The binder covers a mixed surface of the [ribosomal protein bS18]-alanine N-acetyltransferase from Pseudomonadota: a helix with exposed alanines, loops bearing tryptophan and tyrosines, strands carrying glutamates and arginines, and the N-terminal tail.

Target sequence: MTMPPRPAGAQATLLAHIHARAFPPTHRWDAQAMQALLDMPGVSVVMAAGDVPGFIMVRTLPDEAEILTFAVDPAWRRQGIGRGLLACCMRQAGAAGARTLFLEVAMDNAPAMALYRASGFVQVGVRRNYYPDGMDACVMRLDI

Starting design, a 72-residue minibinder: PLTDKDYIKLQQAMKYVLRQYRVPPGPGESQQETFLRYVEENPEVLAELKERFAEEAMERIVEELRRQRARR

Structure prediction before any mutation:
């Protein structure tokens, strides 16, 4: 007999809705996954200003930080929303003492790759077959 | 064999476990191998995953990962 998953809260549900608009079905994280990430120590979320559906979720540890997921609704792209969220994330991580910032991004996500490279991230690795559709993830690092 | 939905759950569960418990990789281990080793060594973590992500999916995933390891 199977048990249902733990119910997700309102914030996790909102983040999952934004994520679903930003990512293809095979890359989406549902509300249960968002809730699990929110429950980890050191996790924070920066929401886009106003009613713009966008966010960045970051986990900050004493020496390093990791962008866990980062989504902007496609209807609001190319307005600097993503750039602004990333800049805020970098400032917060640095203020908390992180010396490095890591992320994983789909190899075929050219717009995200371009944004990260323009912000100073460099590729430091690959996770093969990271996504269910077989897509690799690029591991990127920024020295703060 | 796992469905696309199962693989999505595996990805989510791996991210949660490996980050929450700061699990270091063993020599030459993939992320899936590290994940499987840790949940086998820590049965309470598997119980947590079943609660957070769904029992049936986690059971299928762990069983499939064990089968993949046995083929090596």
């Amino acid at each position: 007999m199977t048990m249902p998953p733990r119910p997700a809260g309102a914030q996790a549900t909102l983040l999952a809705h934004i994520h679903a608009r930003a990512f293809p079905p095979t890359h989406r994280w549902d509300a249960q996954a968002m809730q699990a990430l929110l429950d980890m120590p050191g996790v924070s979320v920066v929401m886009a200003a106003g009613d713009v559906p966008g966010f960045i979720m970051v986990r900050t540890l004493p020496d390093e930080a990791e962008i866990l997921t980062f989504a902007v609704d496609p209807a609001w792209r190319r307005q600097g929303i993503g750039r602004g969220l990333l800049a805020c994330c970098m400032r917060q991580a640095g203020a908390a003492g992180a010396r490095t910032l890591f992320l994983e991004v789909a190899m075929d996500n050219a717009p995200a790759m371009a944004l990260y490279r323009a912000s100073g991230f460099v590729q430091v690795g690959v996770r093969r077959n990271y996504y269910p559709d077989g897509m690799d993830a690029c591991v990127m690092r920024l020295d703060i | 064999p796992l469905t696309d939905k199962d693989y999505i759950k595996l990805q989510q569960a791996m991210k949660y476990v490996l980050r929450q418990y700061r699990v270091p990789p063993g020599p030459g281990e993939s992320q899936q191998e590290t994940f499987l080793r840790y949940v086998e060594e820590n049965p309470e973590v598997l119980a947590e995953l079943k609660e957070r992500f769904a029992e049936e999916a986690m059971e299928r995933i762990v069983e499939e990962l064990r089968r993949q390891r046995a083929r090596r």

The binder's first helix makes most of the contacts, while its third and fourth helices reach the target's tail. All structures and outcomes here are computed, so experiments might show something different. Each variant is made from the running best, initially the starting design, and compared with it.

## Variant 1: position 8

Should I to Y at position 8 be considered a predicted downgrade?

Result: Yes, a downgrade. In the binder's first helix, I8 rests against target T26 and P132. The variant cannot be placed reliably, so its contacts are unknown, but a tyrosine ring may be too bulky here.

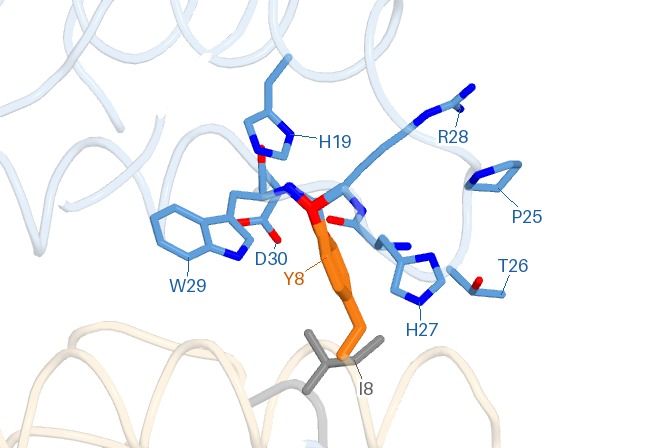
I to Y at position 8, with the old side chain gray, the new one orange, and target residues, including P25, T26 and R28, blue. Dashes in these pictures mark polar contacts in a single prediction; a bond that most other predictions lack is treated as absent in the text.

## Variant 2: position 19

Does R to E at position 19 make a better or a worse predicted binder?

Result: A worse one. R19, in the first helix, forms salt bridges with target E66 and E104. No dependable structure emerges for the variant, but a negative charge would probably be repelled by that acidic pair.

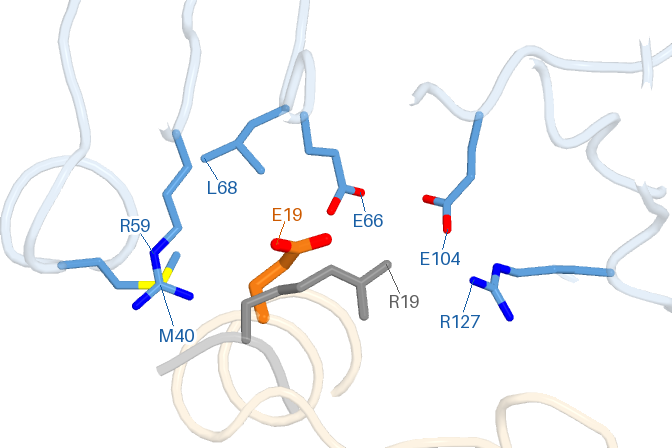
R to E at position 19, with target R59, E66, E104 and R127.

## Variant 3: position 9

Does predicted binding rise after K to H at position 9?

Result: No, it falls. The binder's K9 forms a salt bridge with D30 in a target loop. Histidine's placement is uncertain; shorter and mostly uncharged, it may be unable to reproduce lysine's fit.

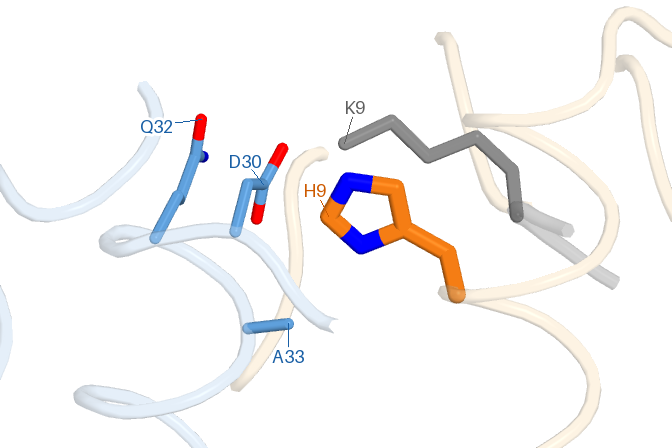
K to H at position 9, with target D30, Q32 and A33.

## Variant 4: position 54

What would you expect A to I at position 54 to do to binding?

Result: Probably weaken it. A54, in a binder loop, only grazes target M3 and P5. A branched side chain might crowd the target's tail, though there is no trustworthy arrangement to confirm this.

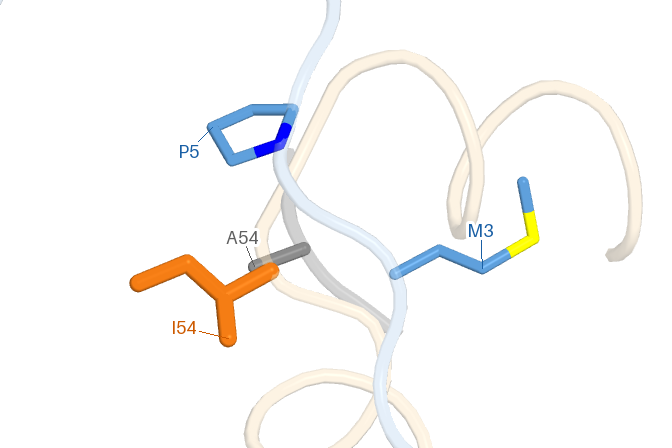
A to I at position 54, overlaid on the earlier design's pose, with target M3 and P5.

## Variant 5: position 12

Is Q to W at position 12 a predicted downgrade from the running best?

Result: Yes, a downgrade. The binder's Q12 hydrogen-bonds to the backbone of target R28 and lies against W29 and A33. The new contacts are unresolved, but tryptophan plausibly needs more room than this site offers.

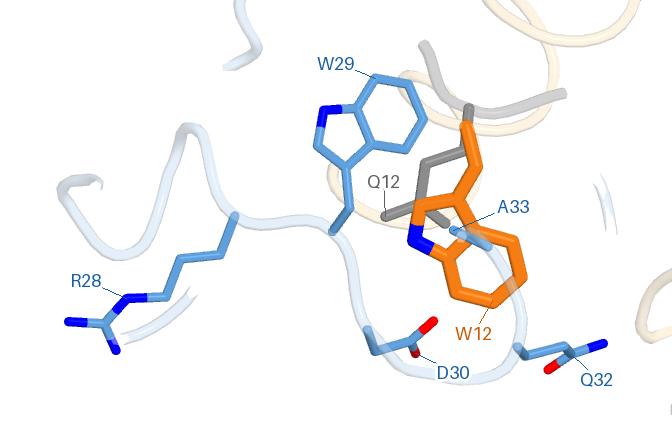
Q to W at position 12, with target R28, W29 and A33.

## Variant 6: position 9

Is the binder predicted to be better or worse with K to Y at position 9?

Result: Worse. Tyrosine cannot form lysine's salt bridge with target D30. The modelled complex is too uncertain to show whether the change in charge or in shape matters more.

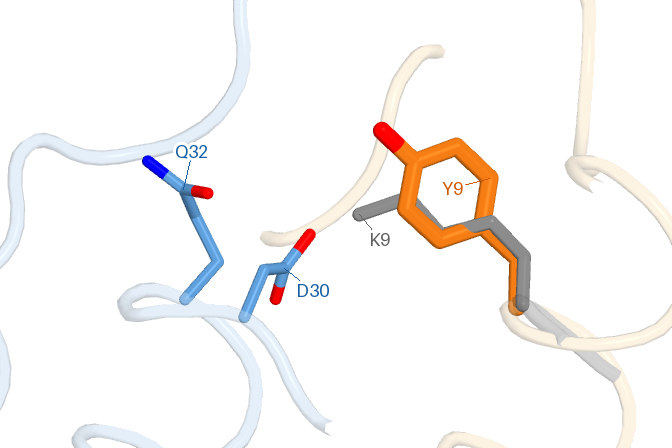
K to Y at position 9, overlaid on the earlier design's pose, with target D30 and Q32.

## Variant 7: position 12

Does computed binding rise after Q to T at position 12?

Result: No, it stays about flat. Threonine keeps the contacts with target W29 and A33 but gives up the hydrogen bond to the R28 backbone, suggesting that bond is dispensable. Binder I8 trades target P132 for R28 and W29, and binder R19 and Q20 lose touch with target M40. The replacement is not kept.

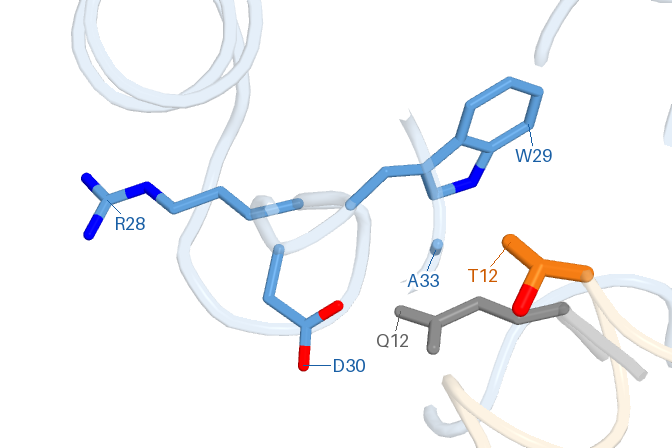
Q to T at position 12, with target R28, W29 and A33.

## Variant 8: position 53

What is F to R at position 53 expected to do to binding?

Result: Probably weaken it greatly. F53, in the third helix, lays its ring on target A33 and A36. The variant has no reliable placement, but those small nonpolar side chains would offer little to a charged arginine.

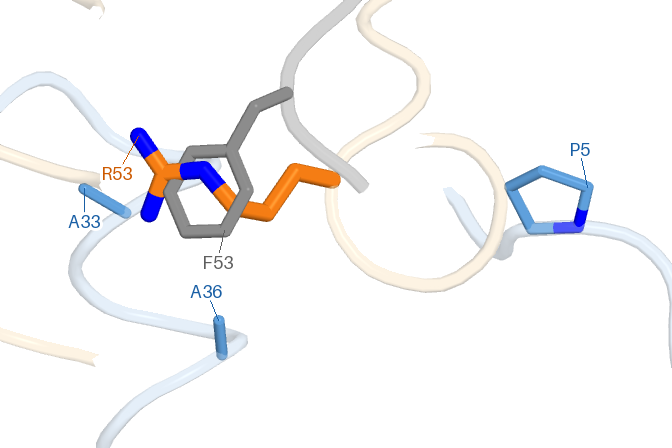
F to R at position 53, with target P5, A33 and A36.

## Variant 9: position 51

Should E to K at position 51 count as a predicted downgrade?

Result: Yes, a downgrade. E51, in the third helix, holds target R6 through a salt bridge and a hydrogen bond between backbones. Where lysine would sit is unclear, but reversing the charge likely turns attraction into repulsion.

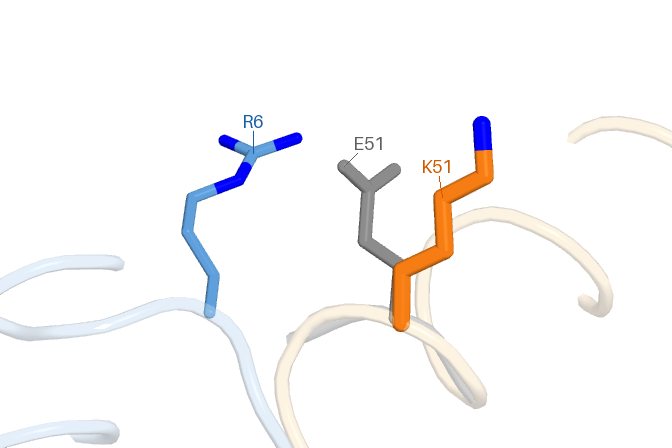
E to K at position 51, overlaid on the earlier design's pose, with target R6.

## Variant 10: position 20

Does Q to F at position 20 give a better or a worse predicted binder?

Result: A worse one. Q20, in the first helix, leans on target M40. Phenylalanine often suits a methionine neighbour, and with no credible structure for the variant, the contacts leave this result unexplained.

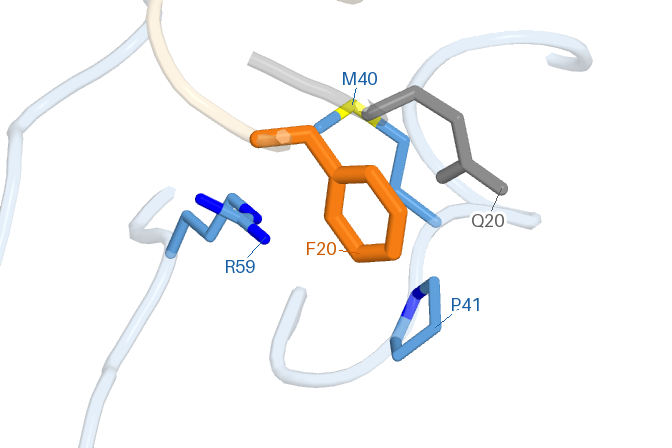
Q to F at position 20, with target M40, P41 and R59.

## Variant 11: position 11

Does modelled binding rise after Q to I at position 11?

Result: No, it falls. The binder's Q11 lies against Y130 and Y131 in a target loop. Isoleucine's contacts cannot be assigned, but it may lack the reach and polar tip that suit these tyrosines.

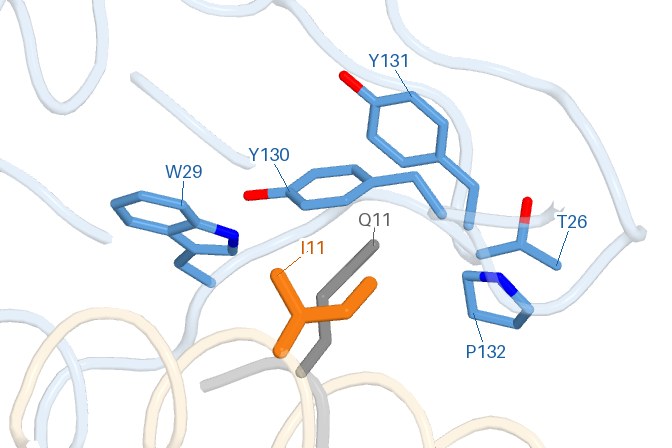
Q to I at position 11, with target W29, Y130 and Y131.

## Variant 12: position 8

What would you expect I to Q at position 8 to do to binding?

Result: Probably strengthen it. Glutamine keeps isoleucine's contact with target T26, lets go of P132 and adds a hydrogen bond to the P25 backbone. That bond, which isoleucine's side chain cannot make, plausibly explains the gain. This variant becomes the running best.

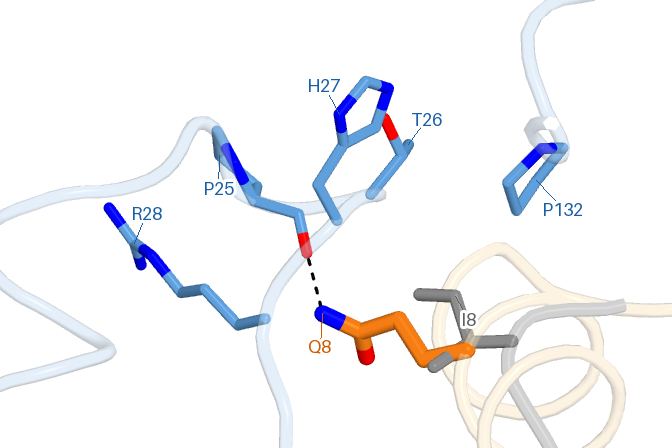
I to Q at position 8, with target P25, T26 and P132.

## Variant 13: position 9

Is K to R at position 9 a predicted downgrade from the running best?

Result: Yes, a large one. Arginine retains the salt bridge with target D30, but binder R19 loses target M40 and binder R52 loses target A36. Positive charge alone seems insufficient, and the broader arginine tip may shift how the binder sits. K9 stays.

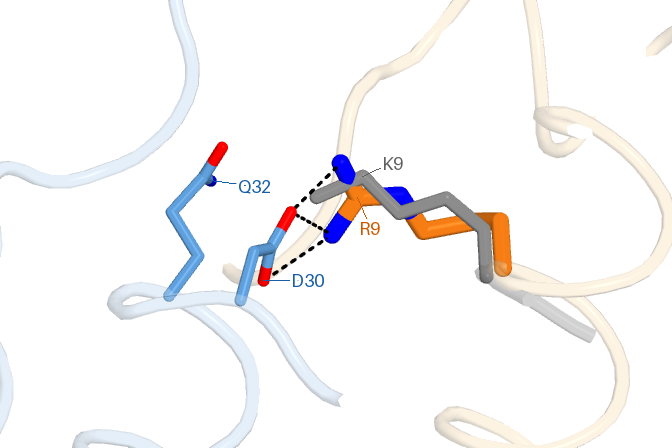
K to R at position 9, with target D30 and Q32.

## Variant 14: position 12

Does Q to P at position 12 make a better or a worse predicted binder?

Result: A far better one. Proline drops the hydrogen bond to the target's R28 backbone, keeps W29 and A33, and reaches L37. Binder Q8 moves from target T26 to R28, binder K9 settles against target D30, and binder R19 and Q20 leave target M40.

Proline often disrupts helices, yet here its compact nonpolar ring may fit the hydrophobic patch better than polar glutamine and threonine or bulky tryptophan. P12 joins Q8 in the running best.

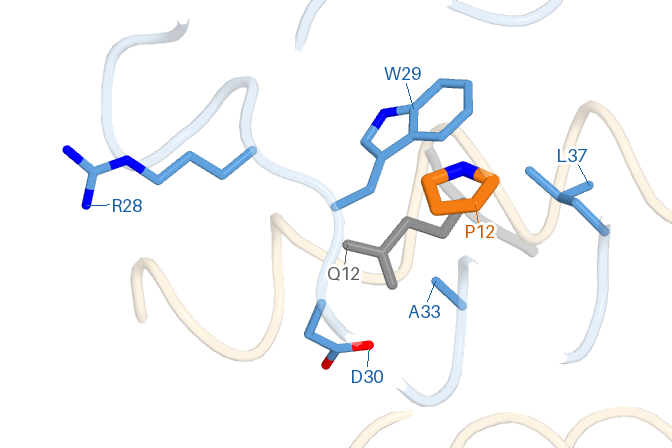
Q to P at position 12, with target W29, A33 and L37.

## Variant 15: position 11

Does predicted binding rise after Q to R at position 11?

Result: Yes, it rises. In the running best, Q11 touches target W29, Y130 and Y131 and hydrogen-bonds to Y130. Arginine keeps these aromatic neighbours without that bond, perhaps gaining from the attraction between a cation and aromatic rings.

Elsewhere, binder E55 gains contact with target T2, binder P12 loses target L37, and binder K15 loses a hydrogen bond to target Y130. R11 is carried forward.

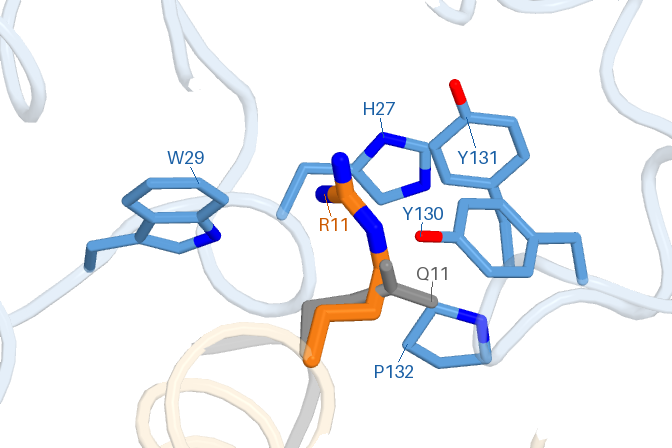
Q to R at position 11, with target W29, Y130 and Y131.

## Variant 16: position 53

What is F to Y at position 53 expected to do to binding?

Result: Probably weaken it sharply. The ring moves from target A33 and A36 to Q32 and A33, possibly because the added hydroxyl is poorly accommodated on the alanines. Binder R52 gains contact with target R6, but binder R19 loses its backbone hydrogen bond to target R59, and binder K9 and A54 no longer nestle against target D30 and P5, respectively. F53 stays.

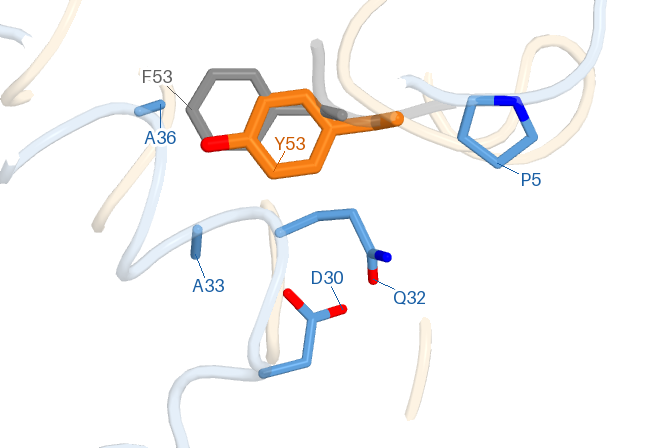
F to Y at position 53, with target Q32, A33 and A36.

## Variant 17: position 53

Should F to I at position 53 be considered a predicted downgrade?

Result: Yes, a large one. Isoleucine still touches target A33 and A36, but may cover them less well than a flat ring. Binder R11 also swings from target W29 and Y130 toward T26, H27 and P132, and binder K9 sits less snugly on target D30. The replacement is not kept.

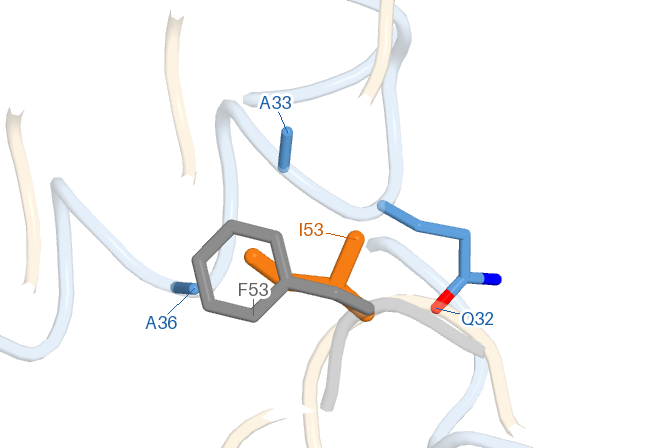
F to I at position 53, with target Q32, A33 and A36.

## The overall best

The best design combines I to Q at position 8, Q to R at position 11 and Q to P at position 12. It is predicted to be far better than the start, and its interface is modelled with confidence.

Its sequence: PLTDKDYQKLRPAMKYVLRQYRVPPGPGESQQETFLRYVEENPEVLAELKERFAEEAMERIVEELRRQRARR

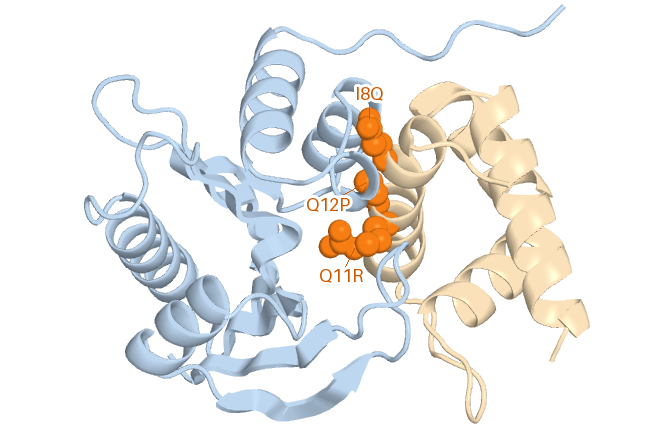
The whole final complex, with the target pale blue, the binder pale orange and the side chains that differ from the start as orange spheres.

## What this target wants

Along the binder's first helix, the predictions favor glutamine at position 8 to hydrogen-bond with the target's P25 backbone, and lysine specifically at 9 for target D30. They favor a long cationic arginine at 11 among target W29, Y130 and Y131, and a compact proline at 12 against target W29 and A33. Binder K15 and R19 supply positive charge to target E66 and E104, though position 15 is untested.

Farther along, the predictions favor glutamate at 51 for target R6 and, strongly, phenylalanine at 53 over target A33 and A36. They disfavor large rings at 8, 12 and 20, isoleucine at 11 and 54, and reversed charges at 19 and 51. At 9 and 53, even chemically similar replacements carry a large predicted cost.